# Designing a minibinder for an archaeal putative gamma-glutamylcyclotransferase

Target sequence: MKTLIFNNLIEKSKLNSKNSSNNNKRHDQKLNNLFVYGTLQHGKSRNYILKDLSYEKTILPDYKKVEPQTLGFPFIIQEEGSIVEGEVYFKVPDSLLERIDAIENEGVLYHRLLVKVKTIKEKEVEAFVYYPSEDLIKSYLEVSE

Starting binder: MSFEERILEEVRRQEPDRRPYRVVILRAKEKDGHIQALVRVYFAENDYDDYVVFMDKDNNLKVYKYPLGH

Computed backbone of the complex, before any changes:
């Protein structure tokens, strides 16, 4: 049941991204928004990957951020009423997004999904986010107190 | 058969051109037969990668390369 729902979310996200980038010649400029909540943020160790892109502080509603001491990296879990504070980066080229996918081990530990975030001025922005795999979520829940 | 040997076997499967030989458990938590661990896998004295390891109560092992971003 949960695996089927999770797979459907991944398929829809990948289908939407695929359709948007079907014409990937030199002039096919799919420009993406990316919401980040970890080391890709401004002032964090991986931000150099995004250094030339504009960004805004944003929130992702109905998710919470956790960071188990055992693992030492954050991830988000869907939770009604919670929020995740982070940053949305604008106009991320497909090539850069593919590079970030490789860094995140996309398709294995994390999956890139579309979500809606809210800026400080309450504008709603559709953006990609890296969401944990079912295995990571299950492991967190099984060992959490 | 050991936890470390199982991790080495799985990393060897994932990276067939590399030769992992040593695992160091950096941190681990166990609850109700479930293990969550951060480990360092060496391919040479100064060549290593960190991995996230999950094992459930039925001894199913999953090994993932440590994520760098978000």
């Amino acid at each position: 049941m949960k695996t089927l729902i999770f797979n459907n979310l991944i398929e829809k996200s990948k289908l939407n991204s695929k359709n948007s980038s079907n014409n990937n010649k030199r002039h096919d400029q799919k420009l993406n928004n990316l919401f980040v909540y970890g080391t890709l943020q401004h002032g964090k160790s991986r931000n150099y990957i995004l250094k030339d892109l504009s960004y805004e502080k944003t929130i992702l509603p109905d998710y919470k951020k956790v960071e188990p001491q055992t693992l030492g990296f954050p991830f988000i879990i869907q939770e009604e009423g919670s929020i995740v504070e982070g940053e949305v980066y604008f106009k991320v080229p497909d090539s850069l997004l593919e590079r970030i996918d490789a860094i995140e081990n996309e398709g294995v530990l994390y999956h890139r999904l579309l979500v809606k975030v809210k800026t400080i001025k309450e504008k709603e922005v559709e953006a990609f986010v890296y969401y944990p795999s079912e295995d990571l979520i299950k492991s967190y829940l099984e060992v959490s107190e | 058969m050991s936890f470390e040997e199982r991790i080495l076997e799985e990393v060897r499967r994932q990276e067939p051109d590399r030769r992992p030989y040593r695992v160091v458990i950096l941190r681990a938590k166990e609850k109700d037969g479930h293990i969550q661990a951060l480990v360092r896998v060496y391919f040479a004295e100064n060549d290593y990668d960190d991995y996230v390891v999950f094992m459930d109560k039925d001894n199913n092992l999953k090994v993932y390369k440590y994520p760098l971003g978000h």

Nothing here has been measured: all structures and effects on binding are computed predictions.

## The binder's strands and tail

Binder F54 rests against target D135, L136 and S139, while L68, in the binder's tail, touches target I103 and hydrogen-bonds through its backbone to T39 and R46. Hypothetically, would F54L with L68Y make binding worse or better?

Result: Better, by prediction, and both substitutions carry forward. L54 keeps the same neighbours. Y68 retains the T39 bond and lies against R46 instead of I103. Either substitution could account for the gain.

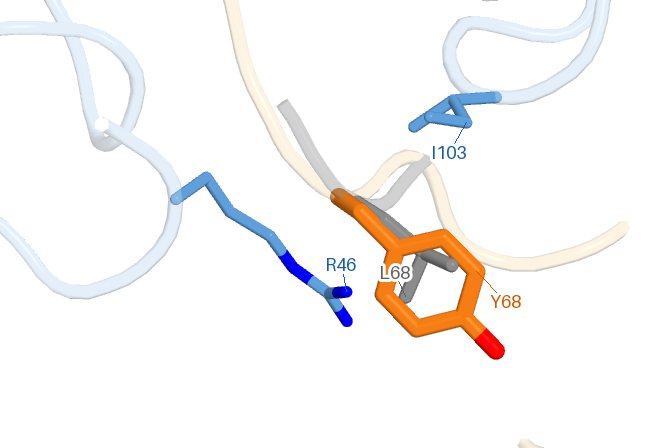
L68Y beside target R46 and I103, with the old side chain gray, the new one orange and target residues blue. The close-ups each come from a single predicted structure, whose polar contacts are dashed; the description keeps to bonds found in a majority of the models.

On the binder's second strand, Q36 touches target T70, L71 and V143 and hydrogen-bonds to S139 and S144, while binder A37 grazes T70 and L71. Does Q36I with A37H affect binding?

Result: It seems to: predicted binding weakens sharply. I36 packs widely but forms neither hydrogen bond, and H37 finds no lasting partner. The missing bonds may matter, though A37H could share the blame.

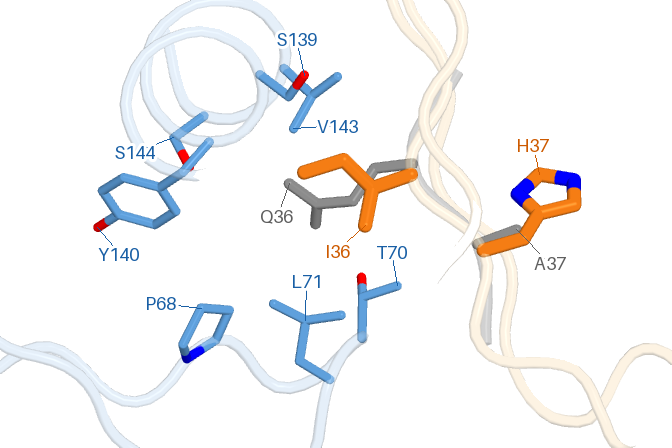
Q36I and A37H near target T70, L71, S139, V143 and S144.

Binder V52, on the third strand, sits against target F73. What does V52R do to affinity?

Result: It greatly reduces predicted affinity. No reliable bound arrangement emerges, perhaps because a long, charged side chain suits this hydrophobic spot poorly.

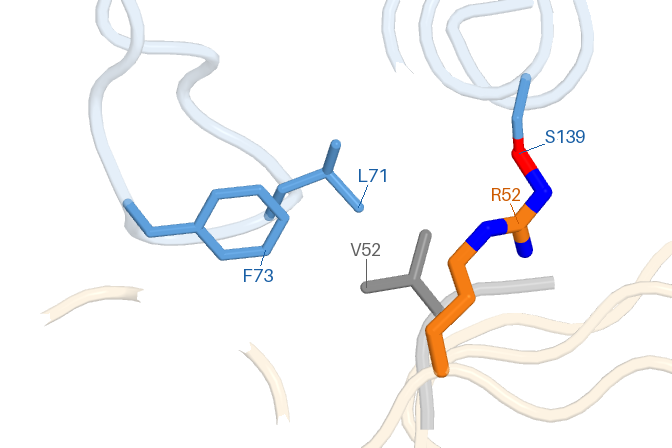
V52R with target L71, F73 and S139.

On the first strand, binder R27 touches target T70 and hydrogen-bonds to the backbone of Q69 and T70. If built, would the R27Q mutant beat the best design so far?

Result: Probably not; it is predicted to fall short. Q27 keeps the same contacts, so they do not explain the loss.

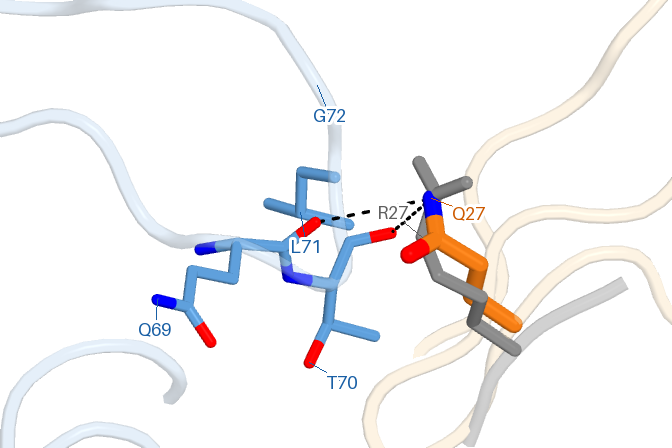
R27Q beside target Q69 through G72.

In the tail, binder Y68 leans on target R46, and both Y68 and G69 bond through their backbones to target T39. Would Y68T with G69Y make for a worse binder or a better one?

Result: Neither, in the prediction, so the pair is set aside. T68 gives up R46, while Y69 reaches target L40, R46, I49, I103 and E104 and hydrogen-bonds to Y48. Binder H70 loses some contacts, so gains and losses may cancel.

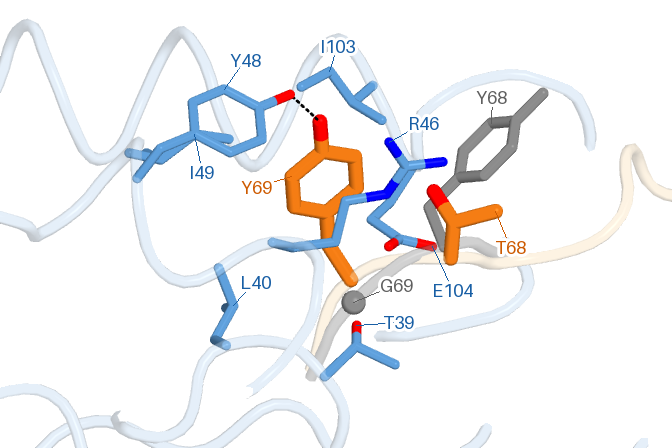
Y68T and G69Y among target T39, L40, R46, Y48, I49, I103 and E104.

## An outlying loop and the sheet's rim

Binder R19 lies in a loop with no lasting target contact. Does R19N affect binding?

Result: It doesn't appear to; predicted binding is about level, and R19 stays. N19 has no steady partner either, which probably explains the indifference.

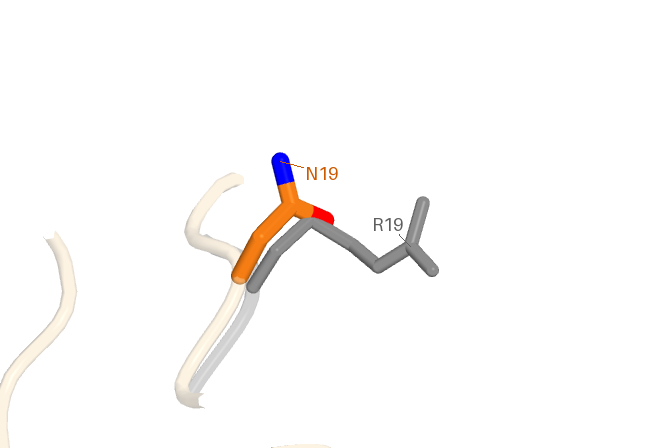
R19N, with no target residue near enough to draw.

Binder H34, on the second strand, lies against target E142 and V143. What does H34N do to affinity?

Result: It leaves predicted affinity about the same and is not kept. N34 only brushes those residues, suggesting that close packing here contributes little.

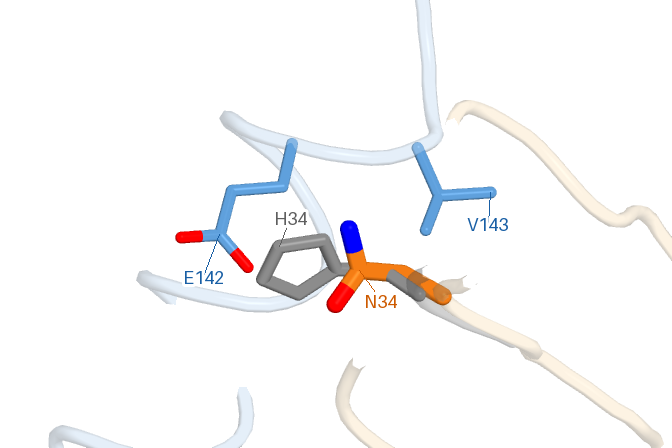
H34N beside target E142 and V143.

Binder K31, on the first strand, touches target V143 and bonds to the E145 backbone; binder K65, on the fourth, skims target N105 and L109. Would a mutant with K31W and K65S outdo the best design so far?

Result: Probably not; it is expected to fall far short. W31 rests on target E142 and E145 without the hydrogen bond, S65 stays peripheral, and binder Q36 loses its bond to target S144. Those losses may contribute, but neither substitution is tested alone.

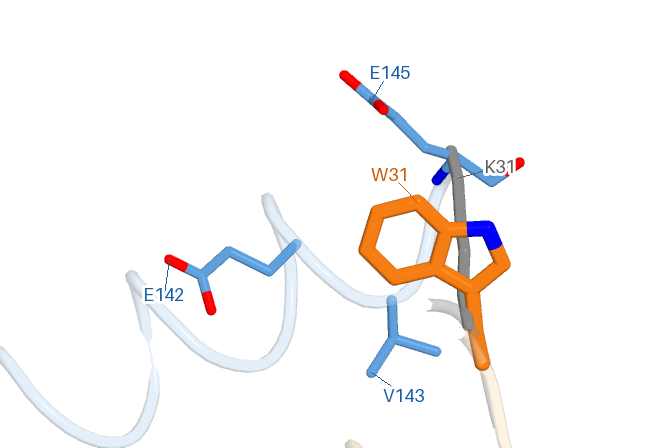
K31W with target E142, V143 and E145.

## Where the sheet and tail meet the target

Binder H34 contacts target E142 and V143, while binder Y68 contacts target T39 and R46. Hypothetically, would H34K with Y68I weaken binding or strengthen it?

Result: Neither is predicted, so H34 and Y68 remain. Both new residues keep the old partners, and I68 adds target I103. These positions seem fairly tolerant.

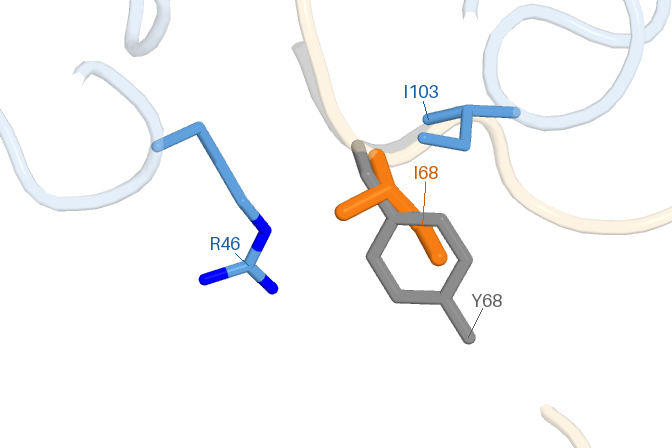
Y68I beside target R46 and I103.

Binder K31 meets target V143 and E145, and P67 in the binder's tail nestles against target F73, L109 and Y110. Does K31Y with P67I change binding?

Result: Apparently so: modelled binding is much weaker. The binder cannot be placed with confidence, leaving no contacts to interpret. Losing the lysine's bond or the proline's rigidity could be responsible.

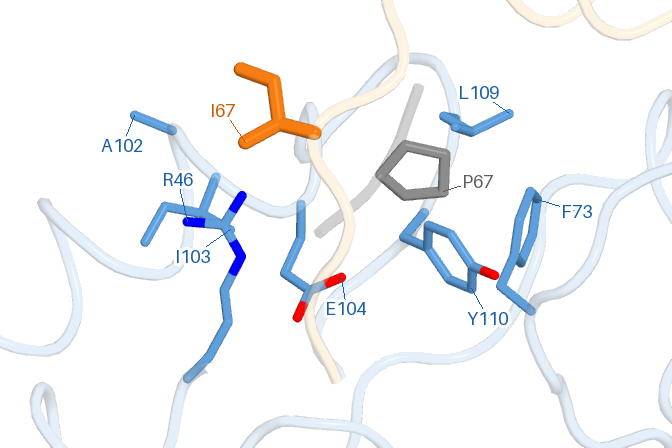
P67I near target F73, L109 and Y110.

Binder L38, on the second strand, hardly reaches target T70 and L71. Binder H70, at the tail's tip, touches target Y37, F73, P74, E104 and Y110, with backbone bonds to Y37, G38 and E104. What do L38V and H70S do to affinity?

Result: They raise predicted affinity, and both carry forward. V38 settles against L71, while S70 bonds through its backbone to target T39 and E104. Better strand packing, a less crowded tip, or both may help.

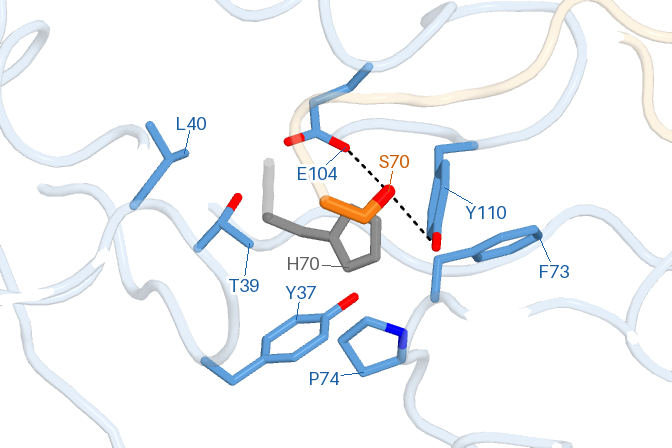
H70S among target Y37, T39, F73, P74, E104 and Y110.

Binder K29, on the first strand, touches target T70 and V143, and binder S70 bonds to target T39 and E104. If built, would the mutant with K29H and S70N beat the best design so far?

Result: Probably not; its computed binding is far worse. H29 keeps its neighbours, but N70 loses the T39 bond while packing against E104, and binder Q36 lets go of target S144. The lost bonds are plausible causes, though the substitutions cannot be separated.

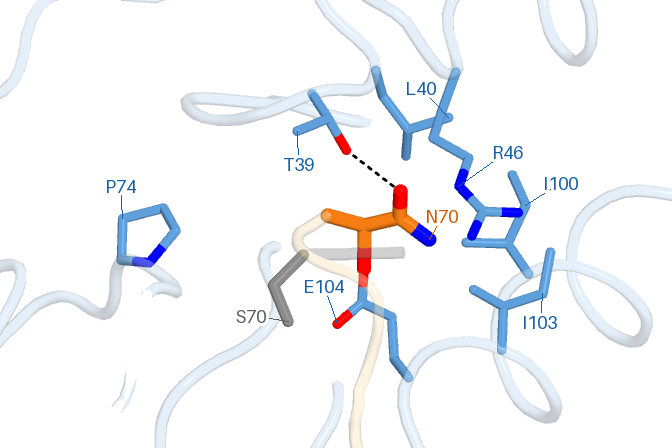
S70N near target T39, R46, P74 and E104.

Binder R27 now hydrogen-bonds to the backbone of target T70 and L71. Would R27T make binding worse or better?

Result: Worse, as modelled. T27 holds T70 but loses L71. Since glutamine also falls short despite keeping its contacts, arginine's reach or charge may be what counts.

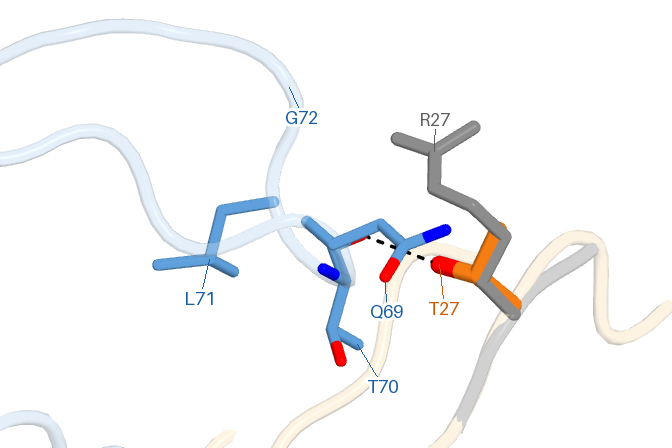
R27T beside target Q69 through G72.

Binder P67 fits against target F73, L109 and Y110. Does P67Y affect binding?

Result: It seems to: predicted binding drops steeply. Y67 leaves that patch for target I103 and a backbone bond to R46, and binder Y66 loses its bonds to target L71 and G72. Proline probably shapes the tail, consistent with the poor showing of the mutant containing P67I.

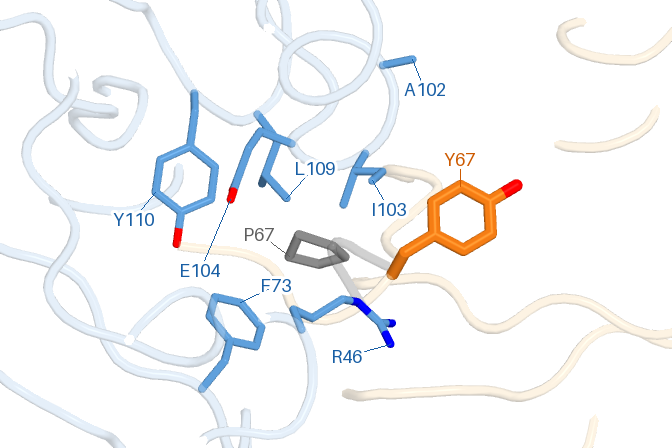
P67Y among target R46, F73, I103, L109 and Y110.

Binder Q36 touches target L71 and V143 and hydrogen-bonds to S139 and S144. What does Q36N do to affinity?

Result: It reduces expected affinity. N36 keeps S139 and V143 but loses S144 and L71. Together with the mutant containing Q36I, this suggests the position needs both length and a polar end.

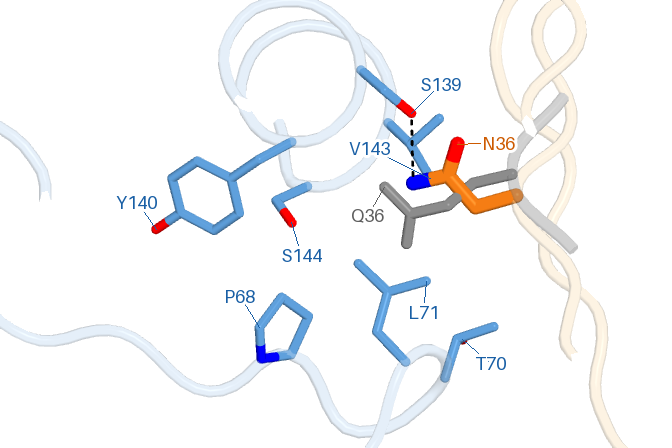
Q36N near target L71, S139, V143 and S144.

Binder S70 holds target T39 and E104 through its backbone. Assuming the S70P mutant were made, would it surpass the best design so far?

Result: Most likely, yes; predicted binding improves, and S70P is kept. P70 makes backbone bonds with target Y37 and G38 and packs against Y37, E104, Y110 and Y130. Binder Y68 also gains hydrogen bonds to target R46 and Y48. The compact ring may steady the tip among the tyrosines.

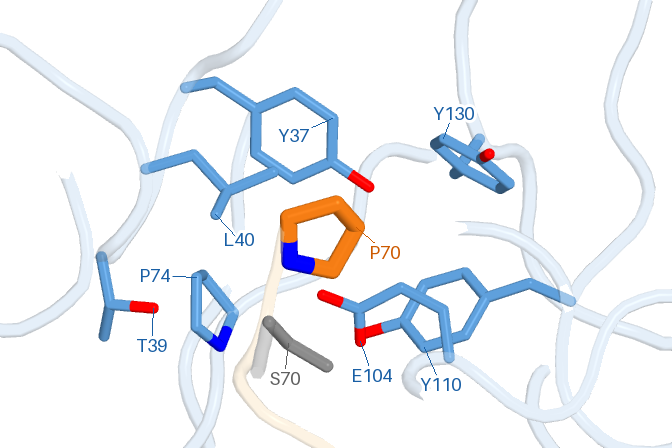
S70P among target Y37, E104, Y110 and Y130.

Binder V52 touches target F73, and binder P70 sits among target Y37, E104, Y110 and Y130. Hypothetically, would V52R with P70W hurt binding or help it?

Result: It is predicted to hurt badly, with no dependable bound structure. V52R does that alone, so the effect of P70W remains unknown.

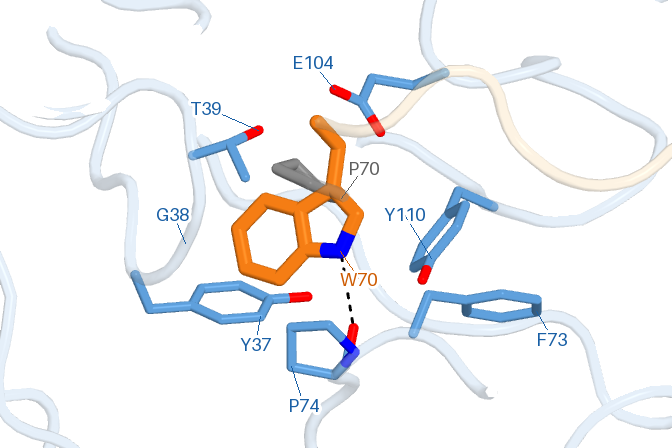
P70W near target Y37, F73, P74, E104 and Y110.

## What this target wants from a binder

The best design overall combines L38V, F54L, L68Y and H70P, and is predicted to bind far better than the starting binder.

Final sequence: MSFEERILEEVRRQEPDRRPYRVVILRAKEKDGHIQAVVRVYFAENDYDDYVVLMDKDNNLKVYKYPYGP

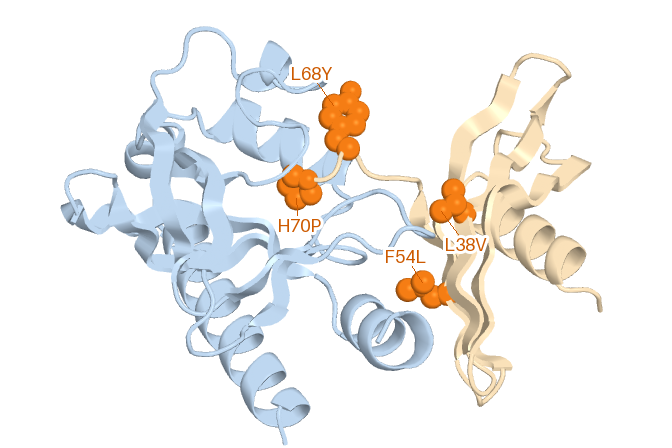
The final complex, with the target pale blue, the binder pale orange and side chains that differ from the start as orange spheres.

On the binder's sheet, the predictions favor long polar side chains: R27 for the backbone of target T70 and L71, and Q36 to bridge target S139 and S144. They also favor small, hydrophobic V52 against target F73. Binder V38 and L54 supply further packing, though each arrives with another substitution. Binder K29 and K31 look worth keeping, again on evidence from paired changes only.

In the tail, the predictions favor proline at 67, against target F73, L109 and Y110, and at 70, among the target's tyrosines. Binder positions 19, 34 and 68 appear more forgiving, although Y68 gains its side-chain hydrogen bonds only after its alternatives are tried.

The predictions argue against arginine at binder position 52, shorter side chains at 27 or 36, replacing P67 and, more tentatively, aromatic residues at 31. Extra contacts alone do not ensure better predicted binding.